# Minibinder mutations against a DUF937 domain-containing protein

The target is a DUF937 domain-containing protein from a Chloroflexota bacterium.

Target sequence: MFPFDQNNPQMYEQYAQAYQSGDHSGLDHNQLLDHVTQFMQYAPPGMQSGVLQQVFAQMGPQQRATFAQQAPAEYPMNGNDPQQMAQSFQQMGQQRPDLLGQLLGPGGLMSSPMAKMALTSIAGLAAGQMLQRR

Starting minibinder: NKPDFSTPAGRRERRRLEHMADMLMSYIELLERQIAASSDPERLAMLRRFHRDNRAELAEVLAQL

Here is the predicted structure of the unmutated complex.
Amino acid sequence: MFPFDQNNPQMYEQYAQAYQSGDHSGLDHNQLLDHVTQFMQYAPPGMQSGVLQQVFAQMGPQQRATFAQQAPAEYPMNGNDPQQMAQSFQQMGQQRPDLLGQLLGPGGLMSSPMAKMALTSIAGLAAGQMLQRR
Amino acid sequence: NKPDFSTPAGRRERRRLEHMADMLMSYIELLERQIAASSDPERLAMLRRFHRDNRAELAEVLAQL
């Protein structure tokens, strides 16, 4: 169960490397969405909050603006406020994983490269702590 | 209220709490390394806030074990 499964180090290396390089082209979009959904359901809330704030803070302003434009009305996001974006995203992922899928899934509201970039950033940071153990 | 560890459900809940504590400890270690590697005051303030909040959450989880 992502990110709690220590028996799949190749997957964690793949996510961490894709996050660091920015090249997520080889990653399975459905698998990324599934793992991010598991992270939002099962990871400790403080870890979720910290990882998400890092993700949105590292986005450029144009990327945050694009993300905020597509946010569901139930979870409004302010592209100028990464902490607020992270809080809204966290609530959406916990309460409405179906909207997370509609936003970031294949064929969803975000373009596939932008969706995979966001998903890879979350998964890569979550996976990176597992790799630091060796 | 601690789970009743004499039951199968209580043992499953203990394992879940132990996994949460492991993840929080691992994330706290990552934050400590990120803090040590950063010289940007705004980023440091953010990371130290995460570190404080996640240490508080770890303490709450450990209190249930």

All structures and outcomes described here are computed predictions, and none has been measured.

## Trial 1: L30S

With L30S, predicted affinity for the target improves. Leu30, in the binder's first helix, rests against target Gln129 and Gln132. Serine gives up Gln132 but stays against Gln129 and hydrogen bonds to it.

Nearby, binder Gln34 also bonds to Gln129, and binder Ser26 shifts from Gln129 to target Met130. Binder Tyr27 gains contact with Gln129 while losing its packing against target Gly50 and its bond to the Val51 backbone. A small polar residue seems to suit this glutamine-lined patch, and L30S is carried forward.

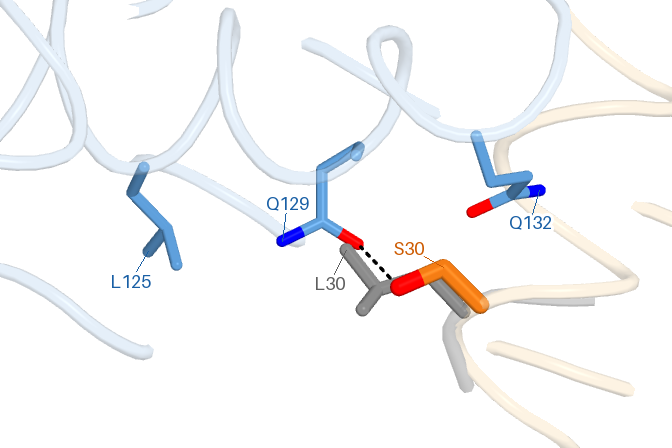
L30S beside target Leu125, Gln129 and Gln132, with the old side chain gray, the new one orange and target residues blue. Throughout, dashed lines are the polar contacts of just the one model drawn; the text follows the consensus of the predictions, so the two can differ.

## Trial 2: H19I

Swap in H19I and the binder is predicted to bind much like the best design so far. His19, in the first helix, lies against target Met1, whereas isoleucine finds no lasting partner. Binder Phe50 also loses touch with target Gln54. Neither contact appears to matter much, and His19 stays.

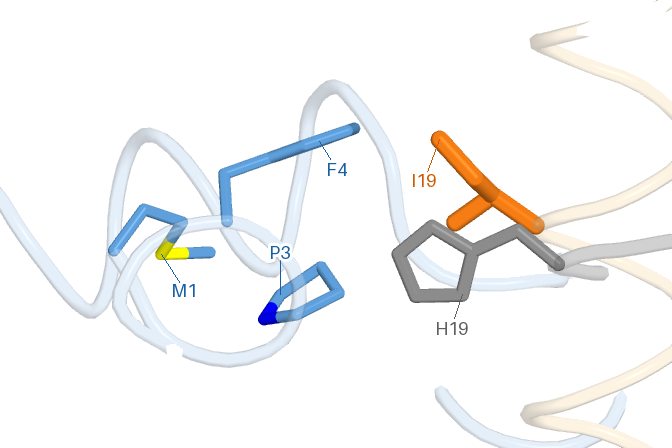
H19I with target Met1, Pro3 and Phe4.

## Trial 3: Q34D

Introduce Q34D and the result is a decline in predicted binding. Gln34, in the binder's first helix, hydrogen bonds to target Gln129, and aspartate keeps no stable contact. It is shorter and has no amide to donate a hydrogen bond, either of which could explain the loss. Gln34 is retained.

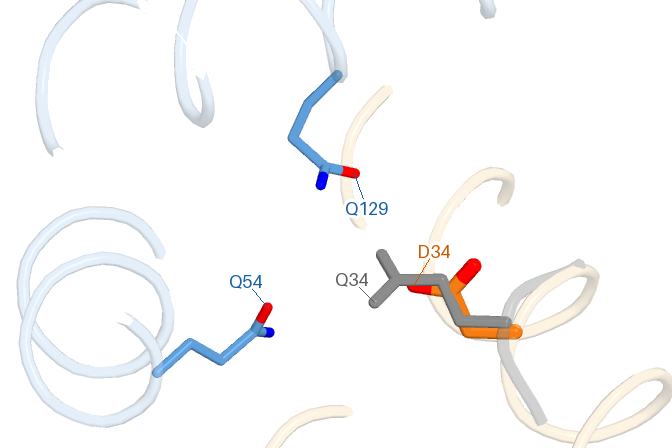
Q34D with target Gln54 and Gln129.

## Trial 4: E29D

Once E29D is in place, the binder is expected to hold the target as before. Glu29, in the first helix, only grazes target Gln132, so the shorter aspartate probably loses little by falling out of reach. The mutation is not kept.

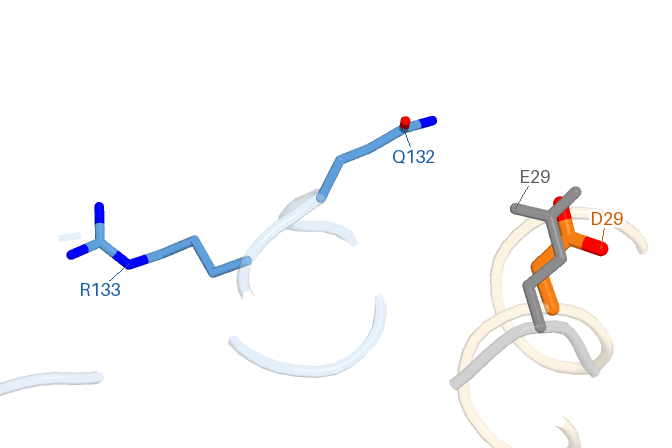
E29D with target Gln132 and Arg133.

## Trial 5: H19G

For H19G, the prediction is that binding holds. Removing the binder's histidine side chain ends its contact with target Met1, which again looks dispensable. Glycine tends to destabilize helices, but no penalty shows here. The design keeps His19.

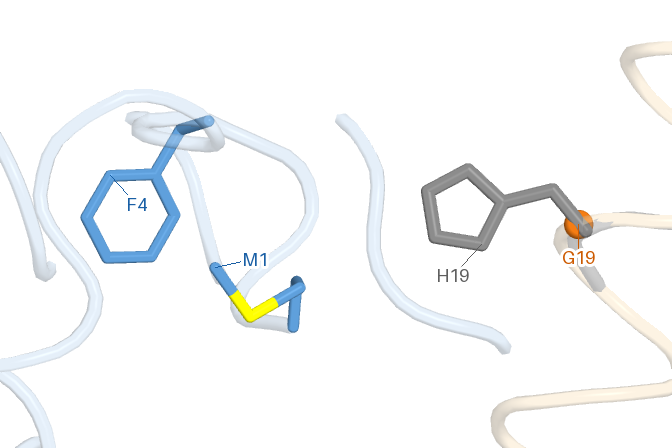
H19G with target Met1 and Phe4.

## Trial 6: F50A

F50A leaves computed binding steady against the best design so far. Phe50, in the binder's second helix, covers target Gly50, Gln53 and Gln54, while alanine just brushes Gly50.

Meanwhile, binder Tyr27 settles against target Gly50 and Val51 and regains its hydrogen bond to the Val51 backbone. These gains may offset the loss of the phenyl ring. F50A is not carried forward.

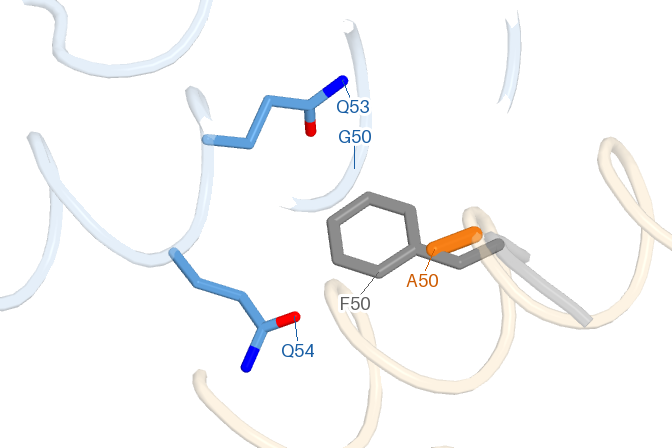
F50A with target Gly50, Gln53 and Gln54.

## Trial 7: Y27R

With Y27R, predicted affinity worsens sharply. Tyr27, in the binder's first helix, sits against target Met47 and Gln129. With arginine the binder docks in a different pose, where the new side chain lies on target Tyr42 and Pro45 and hydrogen bonds to the Ala43 backbone. A flexible, charged chain seems unable to replace the ring that supports the original arrangement. Tyr27 stays.

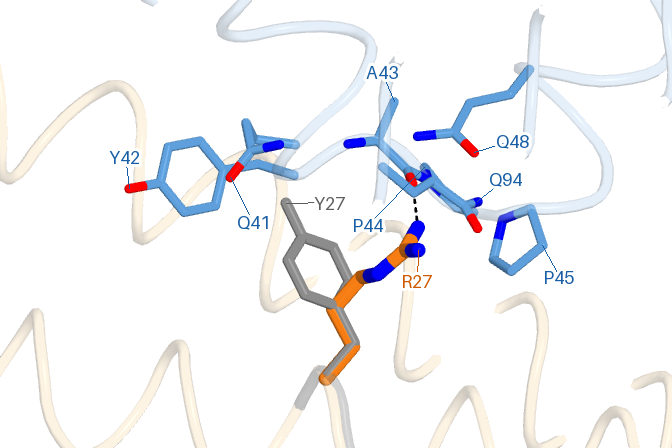
Y27R, with the old binder laid onto the new pose, near target Tyr42, Ala43, Pro44 and Pro45.

## Trial 8: S30F

Swap in S30F and the design ends up a weaker binder in the prediction. Phenylalanine spreads over target Leu125, Gly128, Gln129 and Gln132, but cannot make serine's hydrogen bond to Gln129. Binder Gln34 loses its own bond to Gln129, and binder Met23 and Ser26 come away from target Met130.

The ring may be propping the first helix off the target, at a cost greater than its added packing repays. Ser30 is retained.

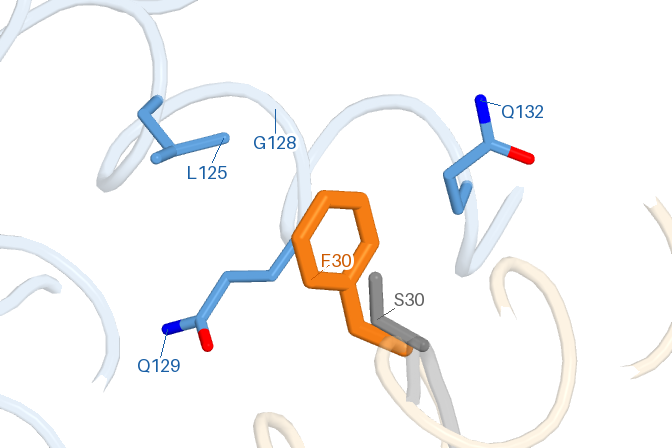
S30F with target Leu125, Gly128, Gln129 and Gln132.

## Trial 9: E57N

Introduce E57N and what follows is a large decline in predicted binding. Glu57, in the binder's second helix, hydrogen bonds to the backbone of target Gly46. The asparagine variant cannot be placed reliably on the target, so its contacts are unknown.

Gly46 lies near the start of a target helix, where exposed backbone NH groups generally welcome a carboxylate. The shorter, neutral asparagine may lack both the reach and the charge for this site. Glu57 stays.

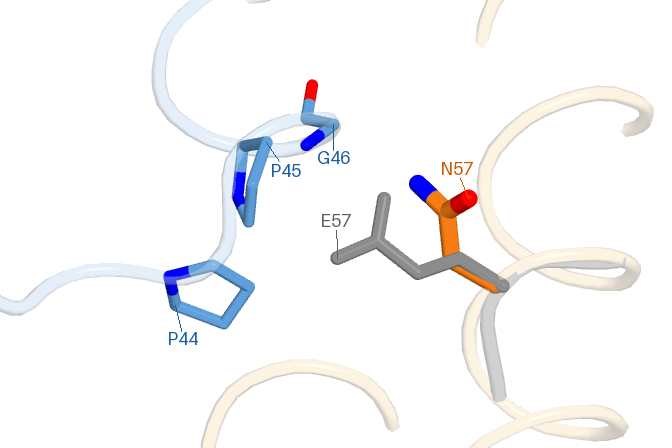
E57N, with the variant laid onto the earlier design's pose, near target Pro44, Pro45 and Gly46.

## Trial 10: F50I

Once F50I is in place, the binder is predicted to grip the target far more tightly. Isoleucine keeps phenylalanine's packing against target Gly50 and Gln53, though it lets go of Gln54. Binder Tyr27 now lies against Gly50 and hydrogen bonds to the target backbone at Gly50 and Val51, while binder Met23 loses contact with target Ala43.

Alanine at binder position 50 also lets Tyr27 engage, but offers almost no packing itself. Isoleucine plausibly does both jobs, making room for the tyrosine while still covering the flat spot a glycine leaves on a helix. The best design so far becomes L30S+F50I.

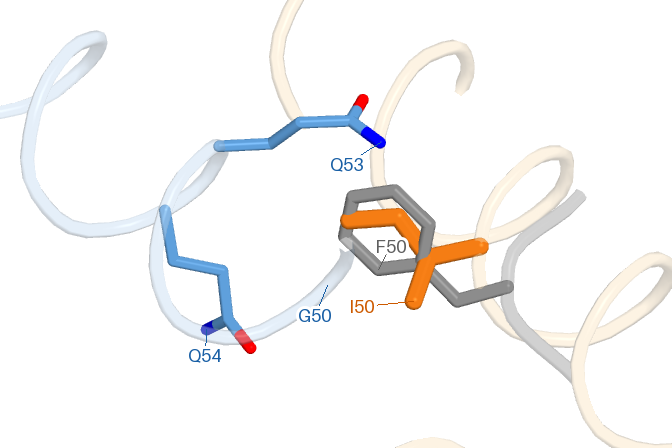
F50I with target Gly50, Gln53 and Gln54.

## Trial 11: R49I

In the case of R49I, modelled binding holds. Arg49, in the binder's second helix, hydrogen bonds to target Gln53 and leans on Gln83. Isoleucine keeps neither contact, while binder Met23 returns to target Ala43. The arginine's bond may be worth little because water can satisfy the same groups. R49I is set aside.

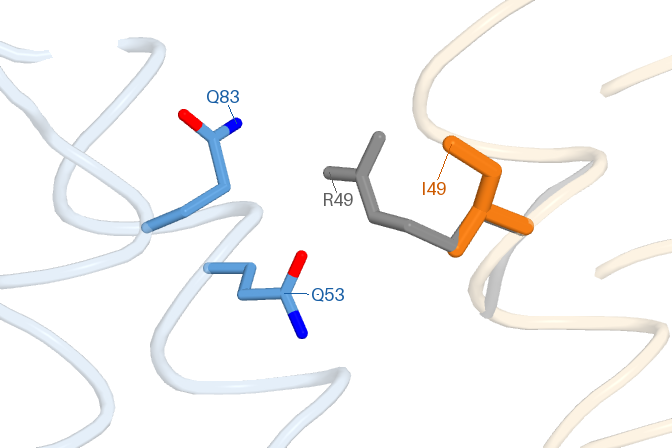
R49I with target Gln53 and Gln83.

## Trial 12: R33E

R33E keeps predicted binding level with the best design so far. Arg33, in the binder's first helix, lies along target Gln132 and hydrogen bonds to it, whereas glutamate hardly reaches it. Elsewhere, a salt bridge forms between binder Asp22 and target Arg133. The bridge may compensate, or the Gln132 contact may simply be minor. Arg33 remains.

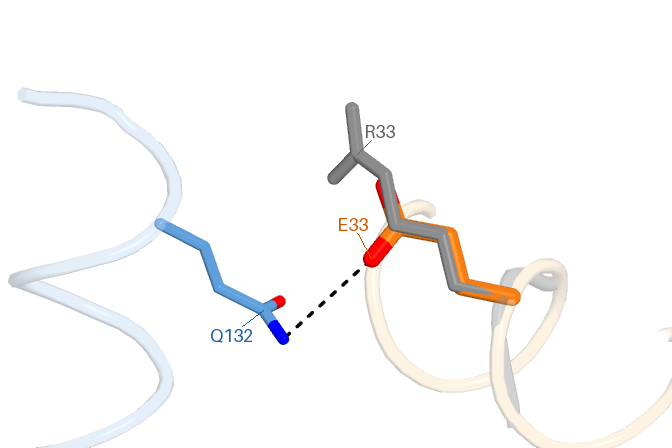
R33E with target Gln132.

## Trial 13: H19S

With H19S, computed affinity is maintained. In the best design so far, binder His19 no longer has a consistent target partner, and serine only skims target Met1. Binder Met23 picks up target Ala43 without evident benefit, and the mutation is dropped.

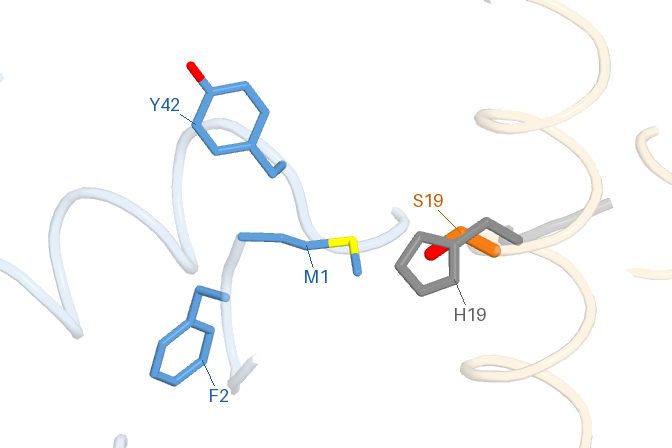
H19S with target Met1, Phe2 and Tyr42.

## Trial 14: E29S

Swap in E29S and expected binding ends up much the same. Neither glutamate nor serine at binder position 29 holds on to the target, so the charge there seems unimportant. Binder Arg33 loses its packing against target Gln132 at no apparent cost. Glu29 stays.

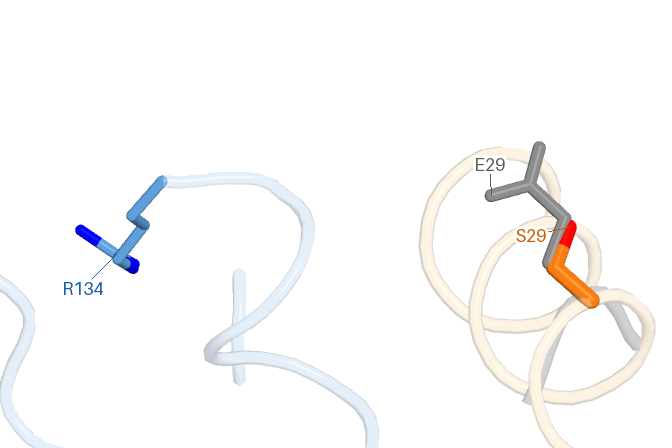
E29S with target Arg134.

## Trial 15: Y27K

Introduce Y27K and predicted binding falls steeply. Binder Tyr27 by now nestles among target Met47, Gly50, Val51 and Gln129, with hydrogen bonds to Gln54 and the backbone of Gly50 and Val51. The lysine variant yields no trustworthy bound structure.

Taken with Y27R, this suggests that the site favors a flat ring with a polar tip over a long, positively charged chain. Tyr27 is retained.

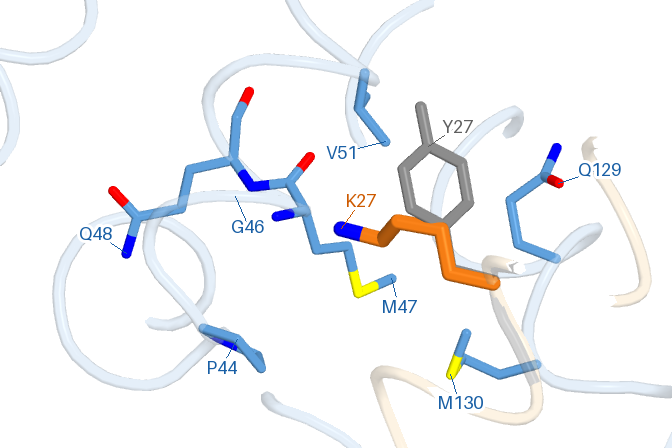
Y27K, with the variant laid onto the earlier design's pose, near target Met47, Val51, Gln129 and Met130.

## Trial 16: R49Q

Once R49Q is made, the binder is modelled to bind as before. Glutamine can form hydrogen bonds, yet it preserves neither binder Arg49's bond to target Gln53 nor its contact with Gln83. As with isoleucine, the result implies that these interactions are peripheral. R49Q is not kept.

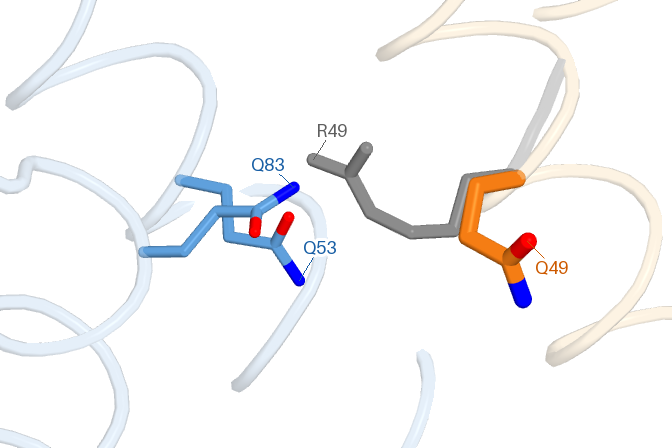
R49Q with target Gln53 and Gln83.

## Trial 17: H19Y

For H19Y, predicted binding is about unchanged. Tyrosine reaches target Met1, where binder His19 makes no regular contact, and binder Asp22 forms its salt bridge with target Arg133. The added contacts bring no clear gain, perhaps because they involve the ends of the target chain, which are often mobile. His19 remains.

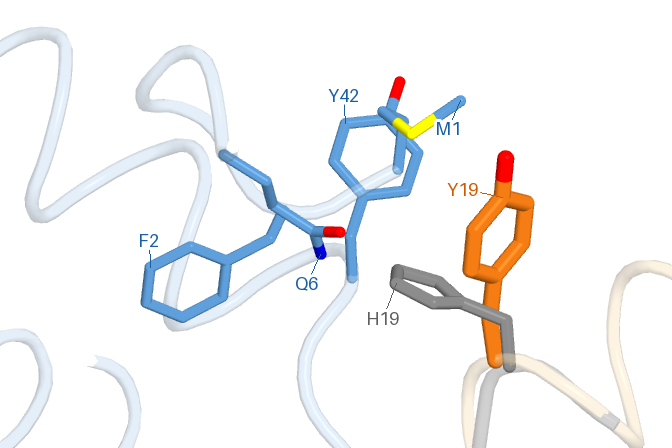
H19Y with target Met1, Phe2, Gln6 and Tyr42.

## Trial 18: R43H

R43H holds computed binding steady relative to the best design so far. Arg43, in the binder's second helix, has only a glancing contact with target Gln54, and histidine has none that persists. There seems to be little to lose here, and the mutation is not carried forward.

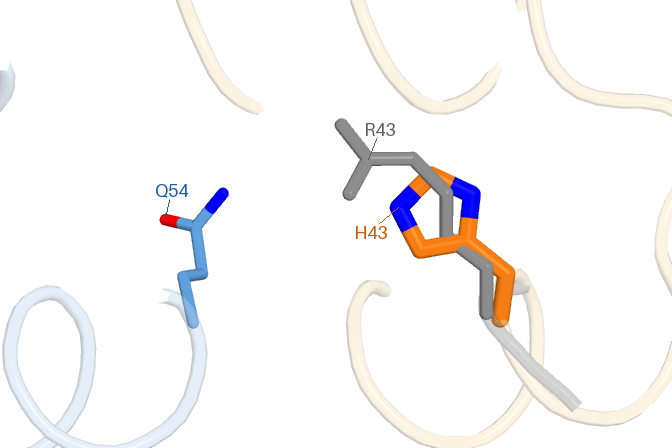
R43H with target Gln54.

## Trial 19: H19I

With H19I, this time on top of L30S+F50I, predicted affinity is maintained. Neither side chain at binder position 19 engages the target consistently. Binder Asp22 pairs with target Arg133 and binder Met23 gains target Ala43 and Met47, while binder Arg33 stops packing against target Gln132. These shifts appear to be minor or to cancel, and His19 stays.

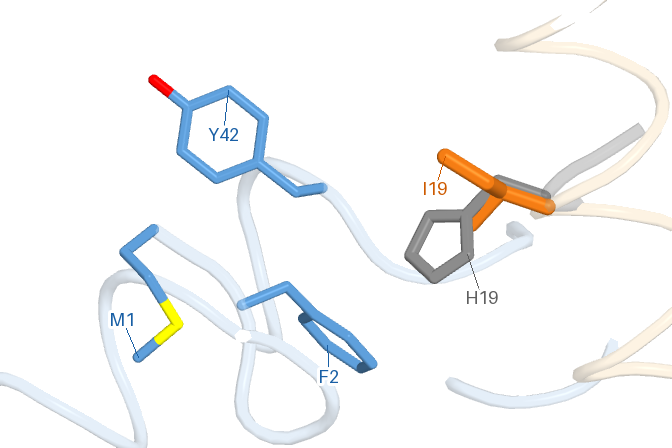
H19I with target Met1, Phe2 and Tyr42.

## What this target wants from a binder

The best design overall is L30S+F50I, which is predicted to bind far better than the starting minibinder.

Final sequence: NKPDFSTPAGRRERRRLEHMADMLMSYIESLERQIAASSDPERLAMLRRIHRDNRAELAEVLAQL

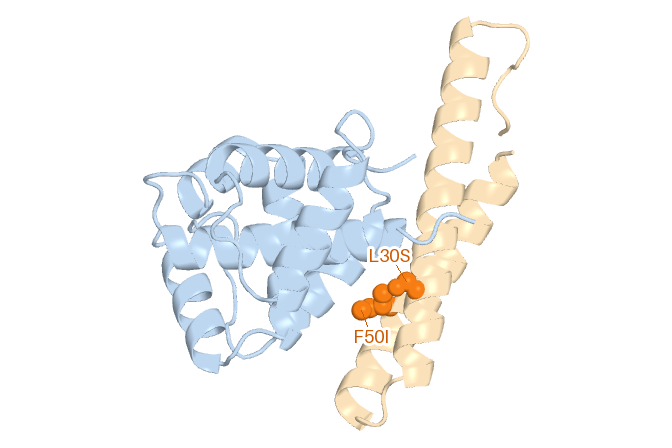
The whole final complex, with the target pale blue, the binder pale orange and the side chains changed by L30S+F50I as orange spheres.

The predictions favor an interface anchored by binder Tyr27 and Glu57. The tyrosine packs among target Met47, Gly50, Val51 and Gln129 and bonds to the backbone, while the glutamate reaches the backbone of target Gly46. Around them, binder position 50 does best with a medium-sized hydrophobic side chain, isoleucine, over target Gly50. Position 30 favors a small hydrogen-bonding serine against target Gln129, and position 34 favors glutamine, which bonds to target Gln54 in the final design.

Other modelled contacts are untested by mutation. Binder Met20, Met23 and Leu24 gather on target Pro44, binder Met46 and Leu47 pack around target Gln54, and binder Asn54 bonds to the target backbone at Gly46 and Met47.

On the binder, the predictions argue strongly against arginine or lysine at 27 and asparagine at 57, and also disfavor phenylalanine at 30 and aspartate at 34. Positions 19, 29, 33, 43 and 49 tolerate the substitutions tried, but none of these improves predicted binding.